Nanobody mutations at a mixed polar and hydrophobic site on KdsC

This site posed the problem of covering hydrophobic side chains that lay among lysines and acidic residues, on a surface made largely of helices and loops. Burying a leucine or phenylalanine is usually favorable, but a neighboring polar group that loses its water needs a new partner. The target was 3-deoxy-D-manno-octulosonate 8-phosphate phosphatase KdsC from Succinivibrionaceae, and the binder was a 123-residue nanobody (VHH). All structures and binding effects described here were computed, and none was measured.

Target sequence: MMEKIDTCYGPIDAAIFEKLKNIELIIFDVDGTLTDAGVYLDAKDGEYKKFNTKDGLGIMNLLKSGLKAAVITGRTSPLTVRRMKEVHIDYILQGQLDKGPALDKLCNDFNLTPDKIAVIGDDLNDLPLFQRVGFSACPKDAHSYIQKIASIVLHRDGGHGAGRELCDLLMMAHGLLNTDGGPK

Starting nanobody: QVQLVESGGGLVQAGGSLRLSCAASESIFSFSAMGWFRQAPGPEREFVATITTRIGITYYRNSVKGRFTISRDNAKNTVYLQMNNMKPEDTAVYYCAAAEYGYSYRASSFDYWGQGTQVTVSS

Predicted structure:
Amino acid sequence: MMEKIDTCYGPIDAAIFEKLKNIELIIFDVDGTLTDAGVYLDAKDGEYKKFNTKDGLGIMNLLKSGLKAAVITGRTSPLTVRRMKEVHIDYILQGQLDKGPALDKLCNDFNLTPDKIAVIGDDLNDLPLFQRVGFSACPKDAHSYIQKIASIVLHRDGGHGAGRELCDLLMMAHGLLNTDGGPK
Amino acid sequence: QVQLVESGGGLVQAGGSLRLSCAASESIFSFSAMGWFRQAPGPEREFVATITTRIGITYYRNSVKGRFTISRDNAKNTVYLQMNNMKPEDTAVYYCAAAEYGYSYRASSFDYWGQGTQVTVSS
């Protein structure tokens, strides 16, 4: 019987926390992870993205603690840059149709190996990261194949707190947050 | 306003040791990380070492691993760089830096900087 740790997100295998203790950086996908995967357009070339404030606070708390965050995304949008500046992520790789080379660049720039890196993503374009990083997570509503291979399927949906959930779990694993979600 | 004040620079013979200090004007826990960069003749500041203030994870430029040690004293709001077995190529102006939020290996990730202290290693 696998040992479980009770958290504010429910019971989670103790083995997951052991893996998270080694993680120093989270790579976020954007669409379908920090958003609900909605594409919001108007008839006059307007484009909109809906981000979640709970994810934002999770990211800011993570970064303030000394843990690191980055974005690797296939789309290019000034909205992503604007939102990431608000939450203090300043390492953003957009337009990455193949995320494998992007991971190489990130590892060099952060002086990290992939075993120190977690990824959260929701779809098949994240496979090059999932296959190489030390820990992979996906939102509850991620693509079914991604759910099958991820280290954890989170309890929250994309754009509805999945990013926050991974941030909190990582902070709990480093002893920076109580497992009930309260501050230390 | 945040102030970072370096001290401990000077002249040292090759193989010698020197300890740099960086005192912050506020608690170091108001930053996610503090560290050291250096600038030899040329335009770019080179990463040397960082420490995350709450977690205590240290990072080093490969060329200084095993010779330099970064540490912190929370009570004094001070970060140290112990430099051992120094080489002529370590000659540079050393800058203390602090990041408020996440950072990379690059100087552009750091928000606050000290005035710099000269370190010269003679052969």

Residues were numbered sequentially along each chain, without an antibody numbering scheme. In the starting model, CDR1 met target K64, while CDR2 lay across target E24, G66, L67, K68 and L176. CDR3 reached target L63, K64, K68, H88 and the stretch from D109 to N111. A script chose the mutations and applied them to the current lead, initially the starting nanobody.

1. The short version for G102I was likely much worse binding. Binder G102, in CDR3, had only grazed target L63, and with isoleucine there the nanobody could not be placed reliably. A bulky, branched side chain may have lacked room so close to the target, or may have distorted the loop. Glycine stayed in the current lead.

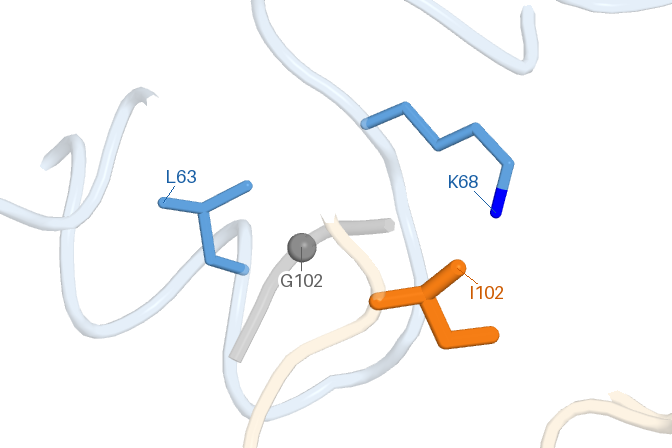
G102I near target L63 and K68, with the old side chain in gray, the new one in orange and target residues in blue. In every panel, a dashed line is a polar contact in that particular model; a bond that most other predictions lack is treated as absent in the text.

2. Candidate Y101L led to a large loss of predicted affinity. The CDR3 tyrosine had rested against target L63, K64 and H88, whereas the leucine variant gave no dependable model of the complex. Leucine is hydrophobic too, so the loss suggested that this patch needed the reach or flat face of the ring. The mutation was discarded.

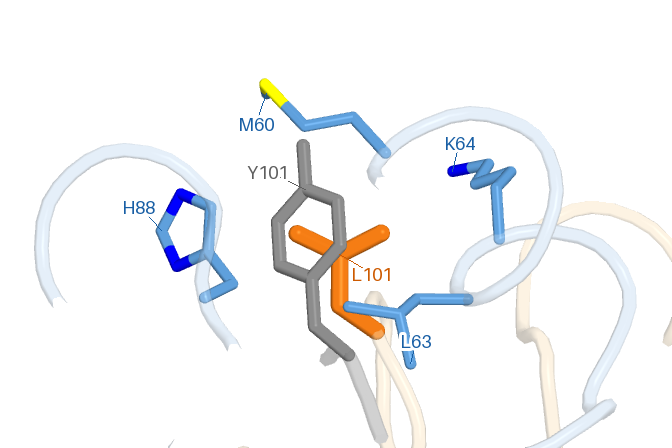
Y101L with target M60, L63, K64 and H88.

3. In terms of predicted binding, Y59F was a long step backward from the current lead. Binder Y59, in CDR2, had packed against and hydrogen-bonded to target E24 and K68. Phenylalanine lost these contacts and merely brushed target F110. Binder Y105 also came away from target N111, which gained a hydrogen bond from binder K65. Since only a hydroxyl had been removed, that group probably held the ring between the charged side chains. Tyrosine was retained.

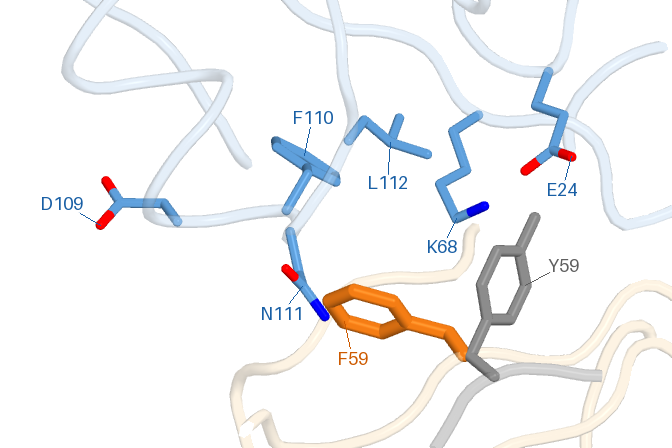
Y59F with target E24, K68 and the segment from D109 to L112.

4. The binder was changed by G102S, and predicted binding was enhanced. Where glycine had made little contact, S102 formed a backbone-to-backbone hydrogen bond with target L63, lay against target G66 and hydrogen-bonded to target K68. Binder Y59 gave up its own bond to that lysine, and binder N62 gained one to target N111. Serine was apparently small enough to fit where isoleucine had not, while also offering a polar partner. This candidate became the current lead.

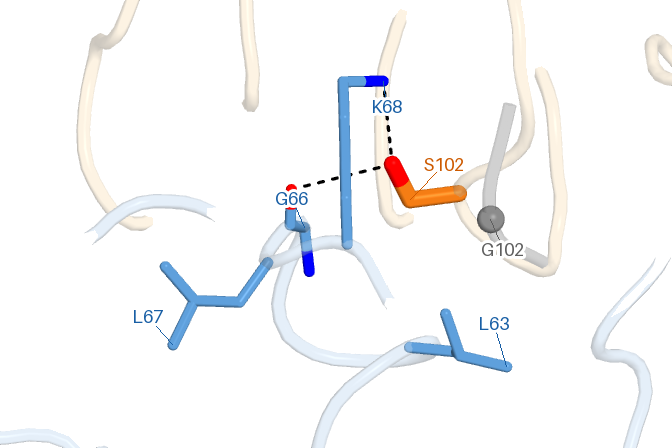
G102S with target L63, G66, L67 and K68.

5. In short, R54T was likely to bind much worse. Binder R54, in CDR2, had been only at the edge of contact with target K64, S65 and L176, yet the threonine variant had no trustworthy bound arrangement. Such light contacts did not explain so large a loss. Arginine was kept.

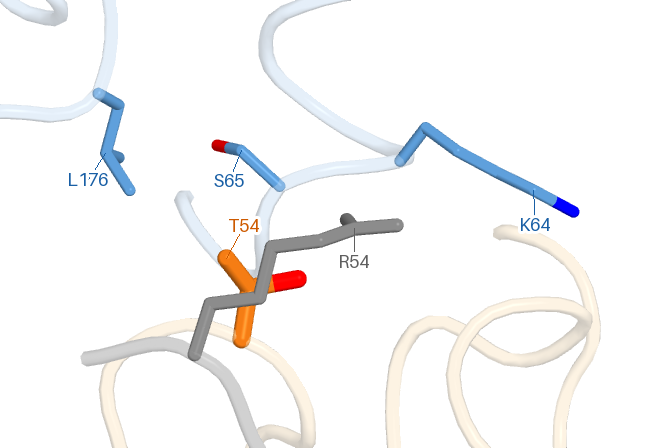
R54T with target K64, S65 and L176.

6. Candidate I57G+R106T brought a steep drop in predicted affinity. Binder I57 in CDR2 had leaned on target E24, and binder R106 in CDR3 had skimmed target D90. Neither replacement kept a consistent contact. The bond from binder N62 to target N111 also disappeared, as did the packing of binder Y101 against target M60. Lost packing, a looser CDR2 or removal of a positive charge near an aspartate could each have contributed, but the mutations were not tested separately. Both were dropped.

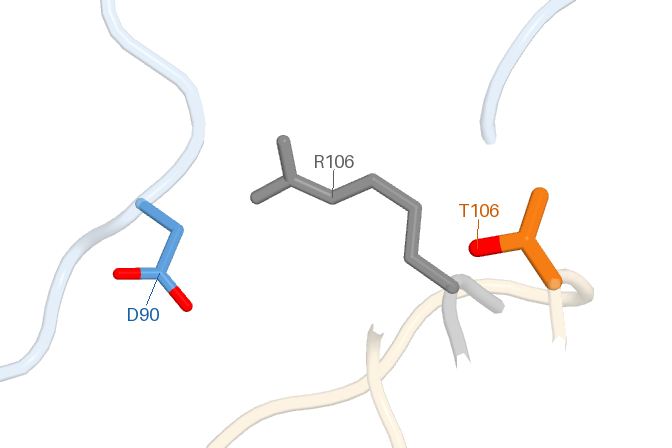
R106T with target D90.

7. For predicted binding, S104A was neither a gain nor a loss relative to the current lead. Alanine at this CDR3 position sat against target F110, as serine had, which suggested that the hydroxyl added little in this particular design. The current lead kept serine.

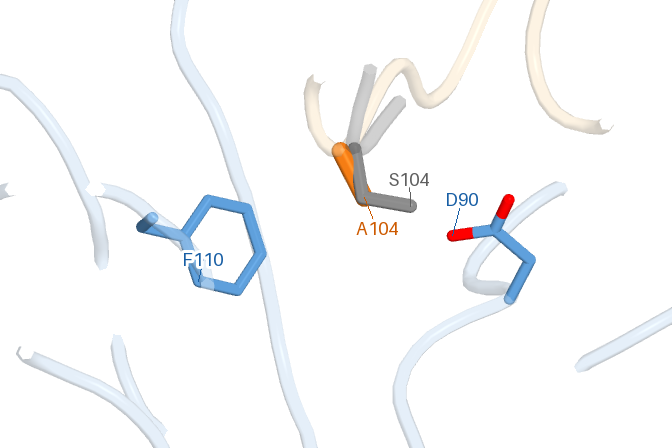
S104A with target D90 and F110.

8. The binder was given S104T, and its computed binding was impaired. Threonine still met target F110, but contacts shifted elsewhere. Binder Y103 gained packing against target G66 and a hydrogen bond to its backbone, while the bonds from binder N62 to target N111 and from binder S109 to target D90 were lost. Because alanine had been tolerated, the added branch probably nudged the loop out of position. The mutation was not carried forward.

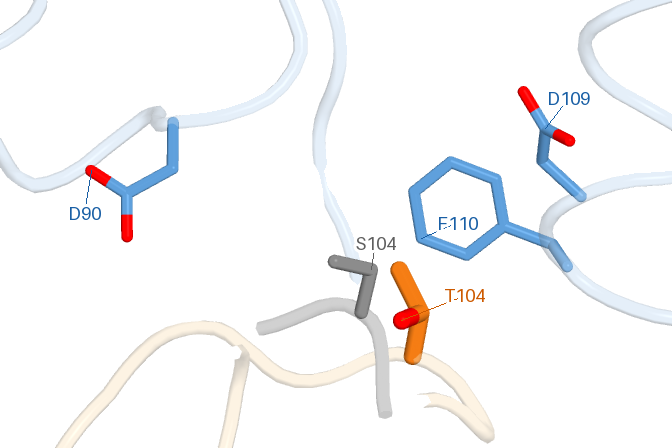
S104T with target D90, D109 and F110.

9. The short version for S32A+I55L was likely better binding. In CDR1, A32 preserved the packing against target K64. In CDR2, L55 kept the contacts with target L67 and L176 and also reached target H174. Meanwhile, binder S104 gained backbone and side-chain hydrogen bonds to target D90. Leucine's shape may have suited this largely hydrophobic patch better, although neither mutation could be credited alone. Both entered the current lead.

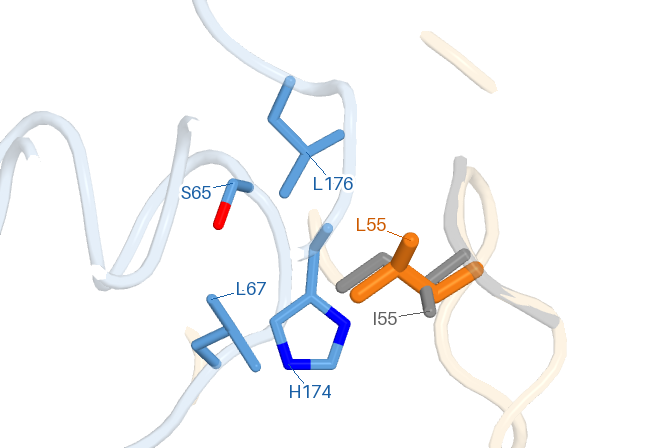
I55L with target S65, L67, H174 and L176.

10. Candidate L55F showed a large loss of predicted affinity. Leucine had fitted against target L67, H174 and L176, but no convincing complex emerged with phenylalanine. The rigid ring was probably too large for the space, implying that shape mattered here as well as hydrophobicity. Leucine remained.

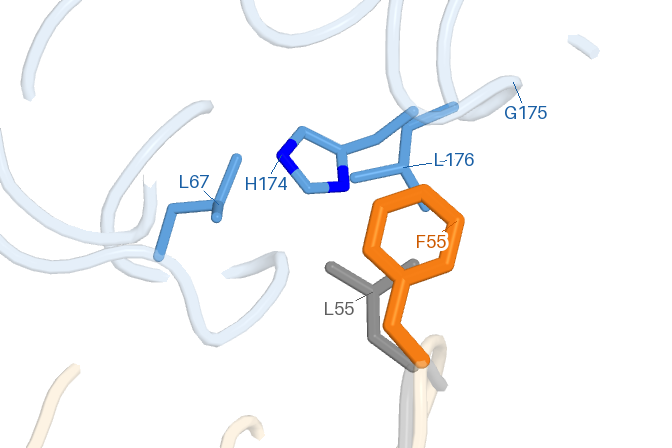
L55F laid onto the earlier design's pose, with target L67, H174, G175 and L176.

11. In terms of expected binding, L55M+S104N fell far behind the current lead. Binder L55 had covered target L67, H174 and L176, while binder S104 had bonded to target D90 and touched target F110. The variant's placement was too uncertain to assign new contacts. Methionine's flexibility or asparagine's extra bulk might have been responsible, and their effects could not be separated. Neither was adopted.

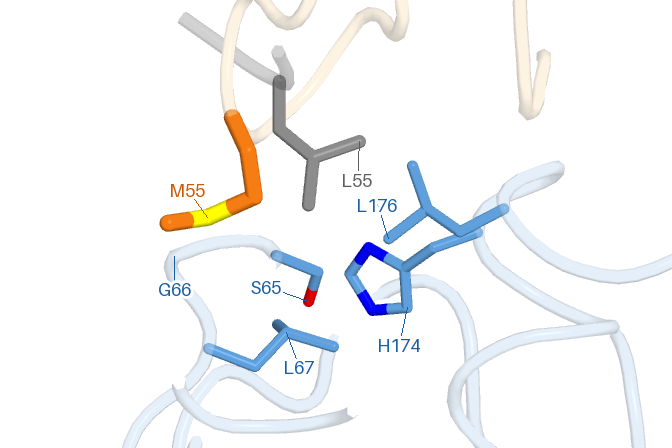
L55M with target S65, G66, L67, H174 and L176.

12. The binder was changed by Y105F, with no net effect on predicted binding. The CDR3 ring still lay against target K68 and F110. It lost its hydrogen bond to the backbone of target F110 and picked up packing against target D109. Unlike the hydroxyl of binder Y59, this one seemed dispensable, or else the new packing made up for it. The current lead retained tyrosine.

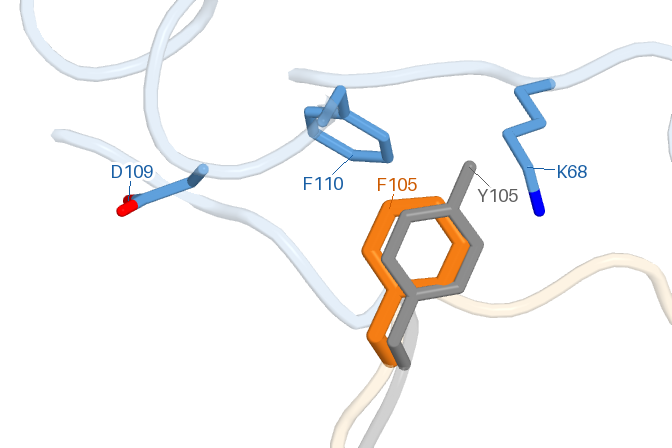
Y105F with target K68, D109 and F110.

13. Put briefly, A32D+T52S was likely to bind far worse. Binder A32 had rested on target K64 and binder T52, in CDR2, on target G66, but the double mutant could not be positioned with confidence. An aspartate near a lysine can form a salt bridge, yet it is costly to strip of water if the geometry is poor. That cost, the loss of threonine's methyl group or both may have mattered. The pair was set aside.

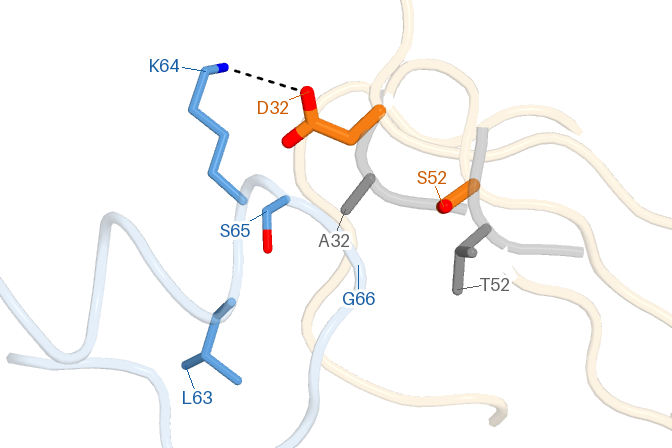
A32D+T52S with target L63, K64, S65 and G66.

14. Candidate L55H+Y59D produced a sharp fall in predicted affinity. Binder L55 had occupied the patch at target L67, H174 and L176, and binder Y59 had bonded to target E24 while lying against target K68 and L112. No reliable binding mode remained. Histidine brought a polar ring to a leucine-rich surface, and aspartate put a negative charge near a glutamate, so either could plausibly have caused the loss. The current lead was unchanged.

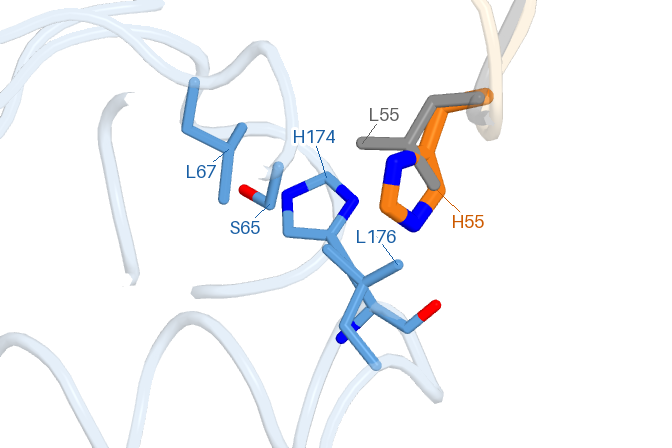
L55H laid onto the earlier design's pose, with target S65, L67, H174 and L176.

15. In terms of predicted binding, Y103S was an improvement over the current lead. The CDR3 tyrosine had hydrogen-bonded to target H88 and packed against target H88 and D90. Serine gave up that packing and bonded to the backbone of H88 instead, while its own backbone kept a bond to target K68. A short polar side chain may have let the loop settle more comfortably against the target's main chain. The mutation was kept.

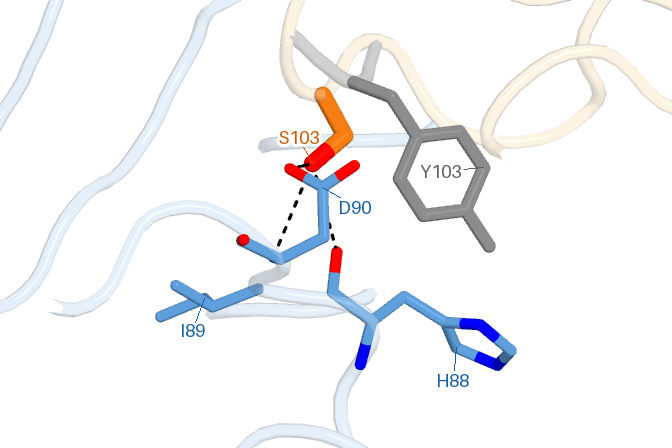
Y103S with target H88, I89 and D90.

The best design overall was S32A+I55L+G102S+Y103S. It was predicted to bind far better than the starting nanobody, and its interface was modelled with confidence.

Final nanobody: QVQLVESGGGLVQAGGSLRLSCAASESIFSFAAMGWFRQAPGPEREFVATITTRLGITYYRNSVKGRFTISRDNAKNTVYLQMNNMKPEDTAVYYCAAAEYSSSYRASSFDYWGQGTQVTVSS

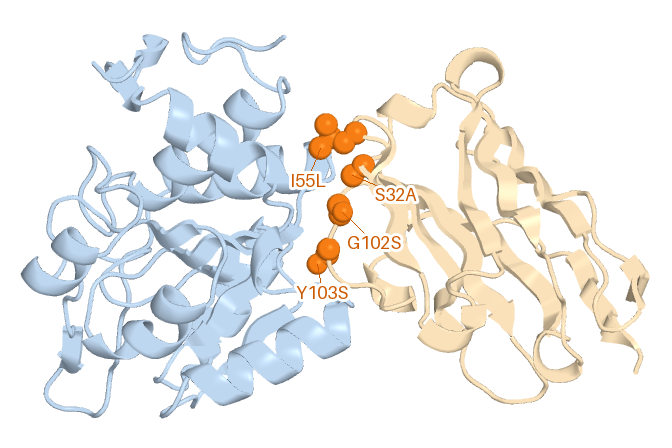
The whole final complex, with the target in pale blue, the binder in pale orange and the side chains that differ from the start as orange spheres.

The predictions favored a CDR3 with small residues between aromatic ones. Binder Y101 covered target M60, L63, K64 and H88, and either tyrosine or phenylalanine served at binder position 105 against target K68 and F110. Between them, serines at 102 and 103 bonded to target K68 and the nearby backbone. Binder S104 met target D90 and F110. Alanine matched it, though only in a test made before the D90 bonds appeared.

Outside CDR3, the predictions favored leucine at binder position 55 against target L67, H174 and L176, together with alanine at 32 against target K64. They also favored keeping binder Y59, with its hydroxyl bonded to target E24, and binder R54, which in the final model bonded to the backbone of target K64. Binder T52 and I57 added packing, and framework residues Y60 and N62 bonded to target N111, but none of these was tested alone.

The predictions argued against branched side chains at binder positions 102 and 104, phenylalanine at 55 or 59, leucine at 101 and threonine at 54. Aspartate at 32 or 59, methionine or histidine at 55 and asparagine at 104 fared poorly only as members of pairs, so the case against each was less certain. Overall, the models favored closely fitted packing on the target's hydrophobic patches and small hydrogen-bonding side chains where CDR3 ran along its backbone.